Target, a glyoxalase from Sediminitomix flava: MLDQRESIRPEIPRAVVRSNMTEAEQFQNKTLRPIAKMQHSLLIAVFQDYLEKKKHVVYHLSEKIFNEYLENTFAKDIAFRSHLKGLIIGHFTMEEYSFYISNNSEINKRITNLLKERLRSSREEFVK

Starting design, a 73-residue minibinder: SRQEERLERLISLLGDSPEGRELEEFMRFMLRLFEKEIEELKESGSSGAAVEKIERMEDRFFEEREKKIREDQ

In silico complex, binder last:
């Protein structure tokens, strides 16, 4: 029987889990990608509110300039980065959380990259 | 430069608060980002039209920033 947290997650057909993947790769495809997809609209809303509160004017920026702004924001604004990571980590089962803390550095990098990719691919939600 | 002078004028409108200092840091970062992009385009031999497009983007960015700063007055 699936944990109730797992039962609400979307399927990601291309996020296959294979035995020849590292544990971190398996975790990314099994756990991180489904949660990130589930949280997509909330991630957009959180970032829109962030831009508003910080008064960051980004809606005229080209793709390249926007992406560099996004990289800098994730690198420098620790509170923002931690807030977004919490939206993902908060959906972990206790087993997933145990794996996370045992692989903290690697999984944090993967979470951060997934968050940036989702925001980058959704640029139109912030520039118009 | 013209945009550096503009930036300093906008910064002079900000209060000496954590929020004002954060906004100053953001604007300084964005200026460097625009200048870097323009410089890269010129070094690559890109057309004057490509450079002008980024320059207009920079102008629009600072126009919108000034508007928001003055609205907070």
């Amino acid at each position: 029987m699936l944990d109730q947290r797992e039962s609400i997650r979307p399927e990601i057909p291309r996020a296959v889990v294979r035995s020849n993947m590292t544990e971190a790769e398996q975790f990314q495809n099994k756990t991180l990608r489904p949660i990130a997809k589930m949280q997509h609209s909330l991630l957009i809303a959180v970032f829109q509110d962030y831009l508003e509160k910080k008064k960051h004017v980004v809606y005229h920026l080209s793709e390249k300039i926007f992406n560099e702004y996004l990289e800098n924001t994730f690198a420098k604004d620790i509170a923002f980065r931690s807030h977004l990571k919490g939206l993902i980590i908060g959906h972990f089962t206790m087993e997933e959380y145990s794996f996370y803390i045992s692989n903290n550095s690697e999984i944090n990098k993967r979470i951060t990259n997934l968050l940036k990719e989702r925001l980058r691919s959704s640029r139109e939600e912030f520039v118009k | 430069s013209r945009q550096e002078e503009r930036l300093e004028r906008l910064i002079s409108l900000l209060g000496d608060s954590p929020e004002g200092r954060e906004l100053e840091e953001f604007m300084r970062f964005m200026l460097r980002l625009f200048e870097k992009e323009i410089e890269e385009l010129k070094e690559s031999g890109s057309s004057g039209a490509a450079v002008e497009k980024i320059e207009r983007m920079e102008d629009r960015f600072f126009e919108e920033r000034e508007k928001k700063i003055r609205e907070d007055q």

The target site ran from Lys54 to Lys76. Binder helices 2 and 3 lay across a loop carrying His56, Val57, His60 and Leu61, and the following helix, which presented Lys64, Ile65, Glu68 and Tyr69. All structures and effects described here came from prediction, and no binding was measured. Each mutant was built on the working design, the best so far, and compared with it.

## Mutant 1

The helix 2 substitution p.Glu37Ala weakened predicted binding. Glu37 had formed a salt bridge with target Lys64 and packed against Lys64 and Ile65. Alanine lacks both the charge and the reach, which may be why the model found no reliable placement.

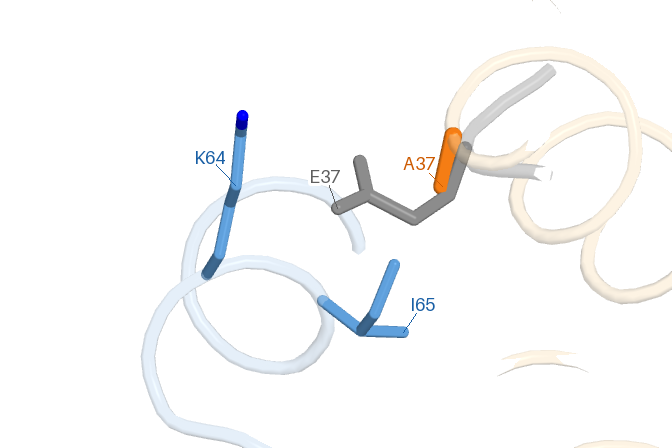
Binder p.Glu37Ala near target Lys64 and Ile65, with the old side chain gray, the new one orange and target residues blue. Here and below, any dashes link polar atoms that lie close in one sampled model; only those that persist from model to model count as bonds in the text.

## Mutant 2

With p.Lys36Met in helix 2, the binder was less likely to bind, by the model. Lys36 had only grazed target Glu68, too little contact to explain why the complex became uncertain. Losing a positive charge near that carboxylate may have contributed.

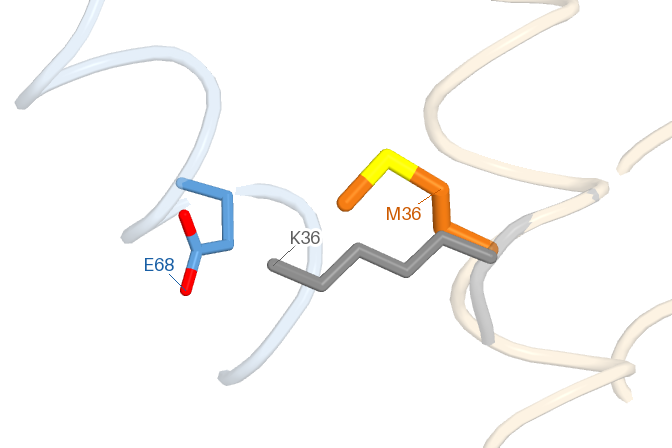
Binder p.Lys36Met beside target Glu68.

## Mutant 3

Together, p.Glu22Lys and p.Phe26Trp in helix 2 and p.Lys68His in helix 3 were predicted to be harmful. Glu22 had paired with target Lys54, Phe26 had rested on His56 and Tyr69, and Lys68 on Val57. No dependable arrangement emerged. Charge repulsion or a bulkier ring could have been responsible, but the effects were inseparable.

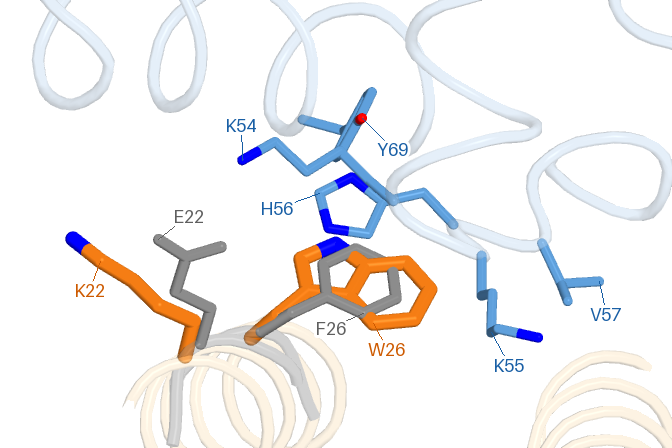
Binder p.Phe26Trp and p.Glu22Lys with target Lys54, Lys55, His56, Val57 and Tyr69.

## Mutant 4

Combining p.Leu23Met and p.Phe26Leu in helix 2 with p.Arg60Lys in helix 3 left predicted binding about the same. Position 23 lost its marginal contacts, Leu26 only brushed target His56, and Lys60 dropped the arginine's hydrogen bond to target His60. The binder shifted, bringing its Phe29 and Leu33 onto target Tyr69, which perhaps compensated.

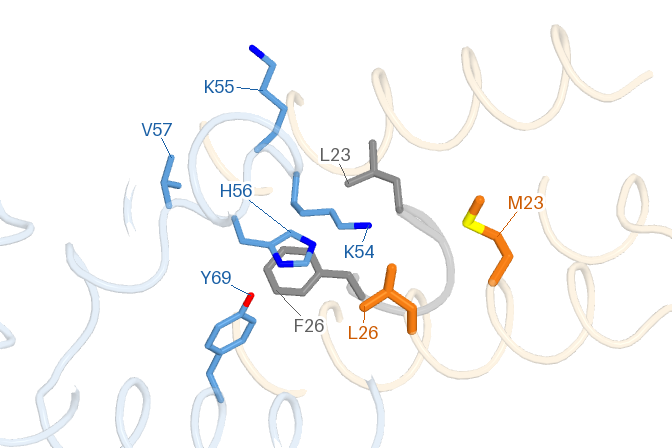
Binder p.Phe26Leu and p.Leu23Met with target Lys54, Lys55, His56, Val57 and Tyr69.

## Mutant 5

Predicted binding was weaker with p.Phe29Tyr and p.Leu33Asp in helix 2 plus p.Glu64Ile in helix 3. Phe29 had touched target Asn72, Leu33 had covered Ile65 and Glu68, and Glu64 had hydrogen-bonded to Tyr59. The mutant could not be placed reliably. Aspartate facing a hydrophobic residue and another acid was a plausible but unisolated cause.

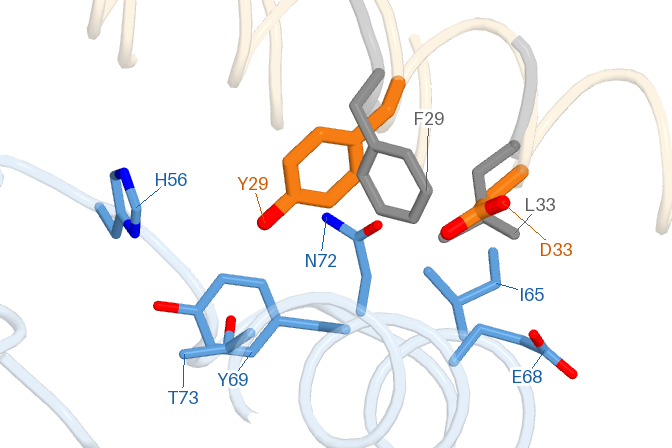
Binder p.Phe29Tyr and p.Leu33Asp with target His56, Ile65, Glu68, Tyr69, Asn72 and Thr73.

## Mutant 6

The helix 2 pair p.Leu23Ala and p.Phe26Met was predicted to be harmless, though no improvement. Ala23 made no lasting contact, and Met26 skimmed target His56 while leaving Tyr69. The binder moved much as in mutant 4, and its Lys36 paired with target Glu68. The aromatic ring at 26 appeared dispensable.

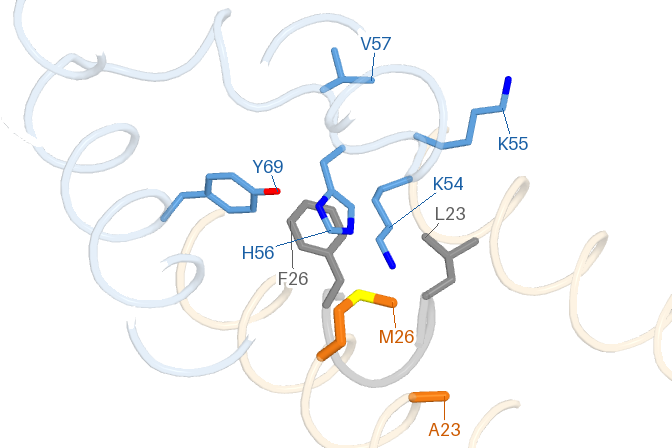
Binder p.Phe26Met and p.Leu23Ala with target Lys54, Lys55, His56, Val57 and Tyr69.

## Mutant 7

By the model, p.Glu37Gln in helix 2 made binding less likely. Glutamine kept the length of glutamate but could not form its salt bridge with target Lys64, and the placement became uncertain. Taken with the alanine result, this suggested that the charge mattered.

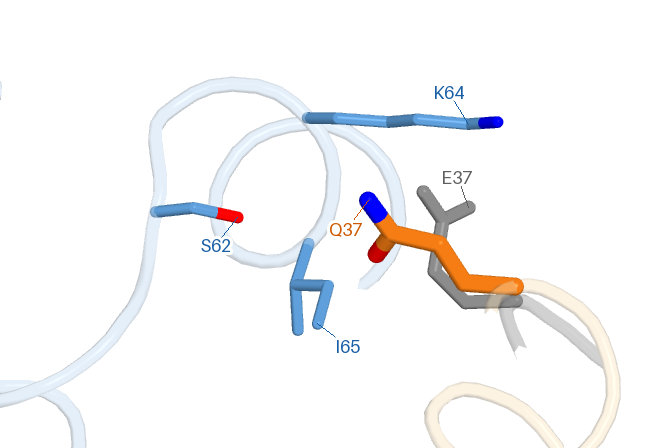
Binder p.Glu37Gln near target Ser62, Lys64 and Ile65.

## Mutant 8

Predicted binding was far stronger with p.Phe26Glu in helix 2. Where phenylalanine had packed on target His56 and Tyr69, glutamate both packed on His56 and hydrogen-bonded to it. The binder shifted, setting Phe29 and Leu33 on target Tyr69 and Met30 on His56, while Glu22 lost its salt bridge to Lys54. Similar shifts with leucine or methionine at 26 had brought no gain, so the polar side chain probably made the difference. This became the working design.

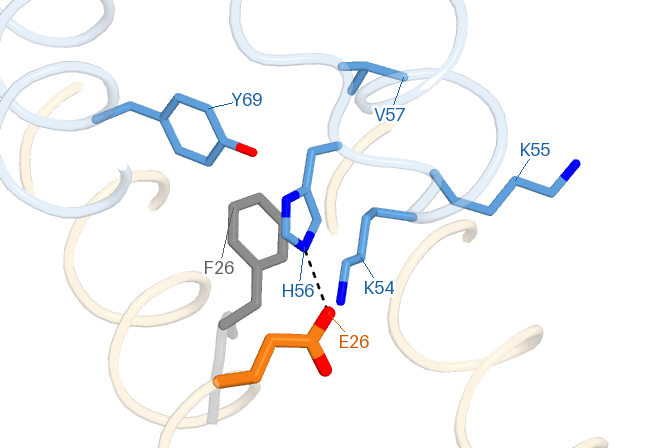
Binder p.Phe26Glu with target Lys54, Lys55, His56, Val57 and Tyr69.

## Mutant 9

Adding p.Phe34Tyr in helix 2 and p.Phe61Tyr in helix 3 had little effect on predicted binding. Phe34 had packed on target Val57 and Leu61; Tyr34 kept Leu61 and hydrogen-bonded to the Val57 backbone. Tyr61 settled more closely on target His56. Packing losses at binder Leu33 and Ile54 may have offset this, and neither substitution was kept.

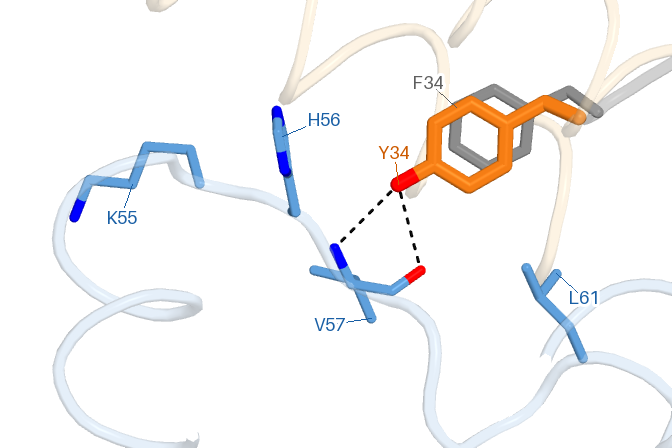
Binder p.Phe34Tyr with target Lys55, His56, Val57 and Leu61.

## Mutant 10

The model judged p.Gln3Asn, in helix 1, to be neutral. Neither amide made steady contact with the target, consistent with a position outside the interface.

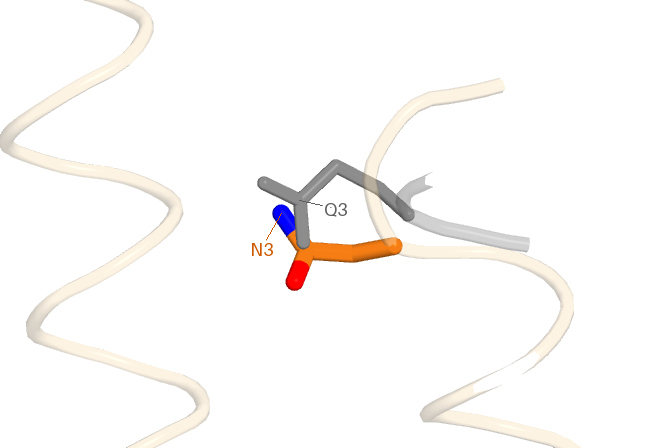
Binder p.Gln3Asn, with no target residue close enough to be drawn.

## Mutant 11

The combination of p.Phe34Tyr in helix 2 with p.Met57Val and p.Phe62Leu in helix 3 was predicted to be helpful. Tyr34 again hydrogen-bonded to the target Val57 backbone. The shorter valine at binder position 57 kept target Val57 but released His60, against which binder Lys53 and Ile54 now packed. Position 62 stayed out of contact. No single substitution could be credited, and all three entered the working design.

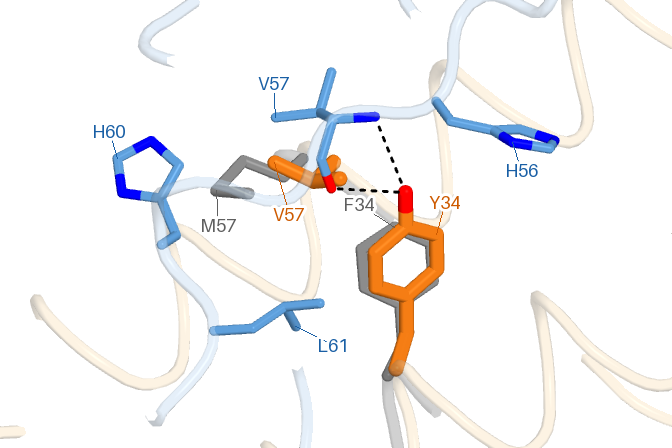
Binder p.Phe34Tyr and p.Met57Val with target His56, Val57, His60 and Leu61.

## Mutant 12

A binder carrying p.Tyr34Pro in helix 2 and p.Lys53Ile in helix 3 was much less likely to bind, by the model. Tyr34 had engaged target Val57 and Leu61, and Lys53 had lain against His60. No credible complex was found. Proline removes the hydroxyl and disrupts helices, making it the likelier culprit, though it was not tested alone.

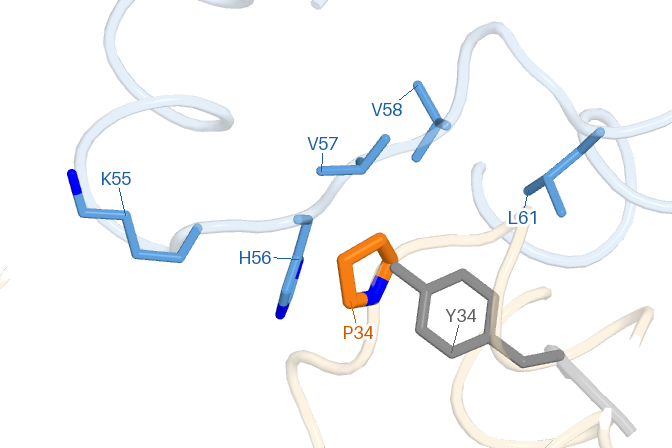
Binder p.Tyr34Pro, laid onto the earlier design's pose, with target Lys55, His56, Val57, Val58 and Leu61.

## Mutant 13

On its own, p.Tyr34Leu in helix 2 made predicted binding far weaker. Leucine lost the hydrogen bond to the target Val57 backbone and scarcely reached Leu61. Since leucine suits helices and phenylalanine had served earlier, the position seemed to need an aromatic ring's size and reach.

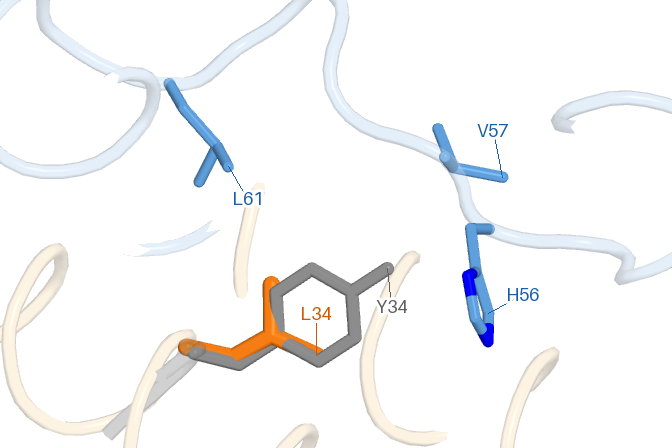
Binder p.Tyr34Leu with target His56, Val57 and Leu61.

## Mutant 14

Predicted binding grew stronger with p.Leu31Phe in helix 2 and p.Arg65Met in helix 3. Position 31 had no steady target contact before or after. Met65 gave up the arginine's hydrogen bond to the target Lys54 backbone and only brushed Lys54 and Lys55, while binder Glu26 gained a salt bridge with Lys54. Removing a positive charge near these lysines may have helped, as might altered packing within the binder. Both substitutions joined the working design.

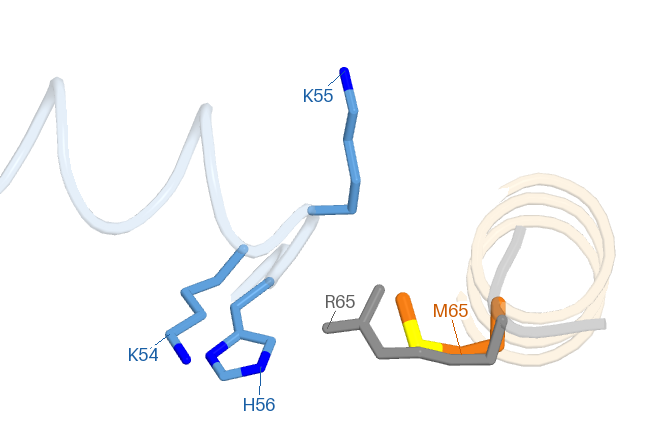
Binder p.Arg65Met near target Lys54, Lys55 and His56.

## Mutant 15

In helix 2, p.Glu25Asn with p.Met30Ser was predicted to be very harmful. Glu25 had formed a salt bridge with target Lys76, and Met30 had packed against His56 and Tyr69. The shorter, uncharged replacements left the binder without a reliable placement, and either loss could have been responsible.

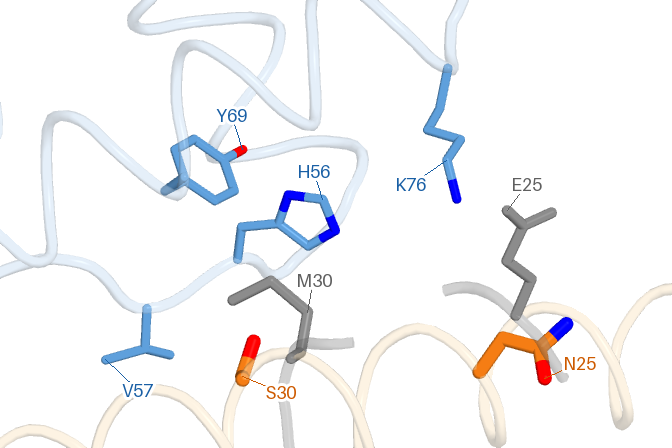
Binder p.Met30Ser and p.Glu25Asn with target His56, Val57, Tyr69 and Lys76.

## Mutant 16

After p.Glu26Gln in helix 2, predicted binding was essentially unchanged. Glutamine replaced the salt bridge to target Lys54 with a hydrogen bond and lost the His56 contacts. Hydrogen bonding at this position therefore seemed to matter more than charge. The working design kept glutamate.

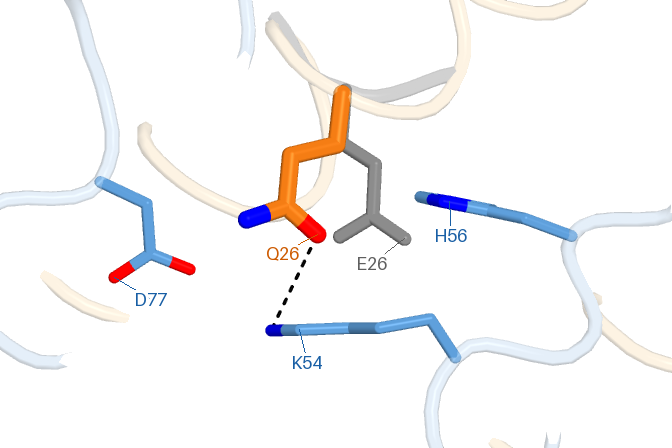
Binder p.Glu26Gln with target Lys54, His56 and Asp77.

## What the predictions favored

Mutant 14 was the best overall, with predicted binding far stronger than at the start and a confidently modelled interface. It carried p.Phe26Glu, p.Leu31Phe, p.Phe34Tyr, p.Met57Val, p.Phe62Leu and p.Arg65Met.

Final design: SRQEERLERLISLLGDSPEGRELEEEMRFMFRLYEKEIEELKESGSSGAAVEKIERVEDRFLEEMEKKIREDQ

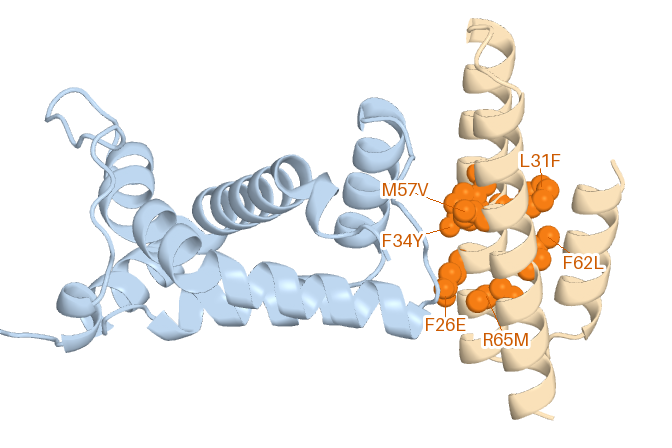
The whole final complex, with the target pale blue, the binder pale orange and side chains that differ from the start as orange spheres.

The predictions favored a hydrophobic strip on binder helix 2, with Phe29, Met30 and Leu33 around target Tyr69 and an aromatic residue at 34 reaching Leu61. At 26 they favored glutamate or glutamine, able to hydrogen-bond to target His56 or Lys54. Glutamate was preferred at binder position 37, although by the end it hydrogen-bonded to target Ser62. Salt bridges flanked the strip, joining binder Glu25, Lys36 and Glu40 to target Lys76, Glu68 and Lys64, respectively. On helix 3, binder Lys53, Ile54, Val57 and Phe61 packed against the target loop.

The model disfavored leucine at binder position 34 and removal of the charge at 36 or 37. On the less direct evidence of combined substitutions, proline at 34 and short polar residues at 30 or 33 were also best avoided.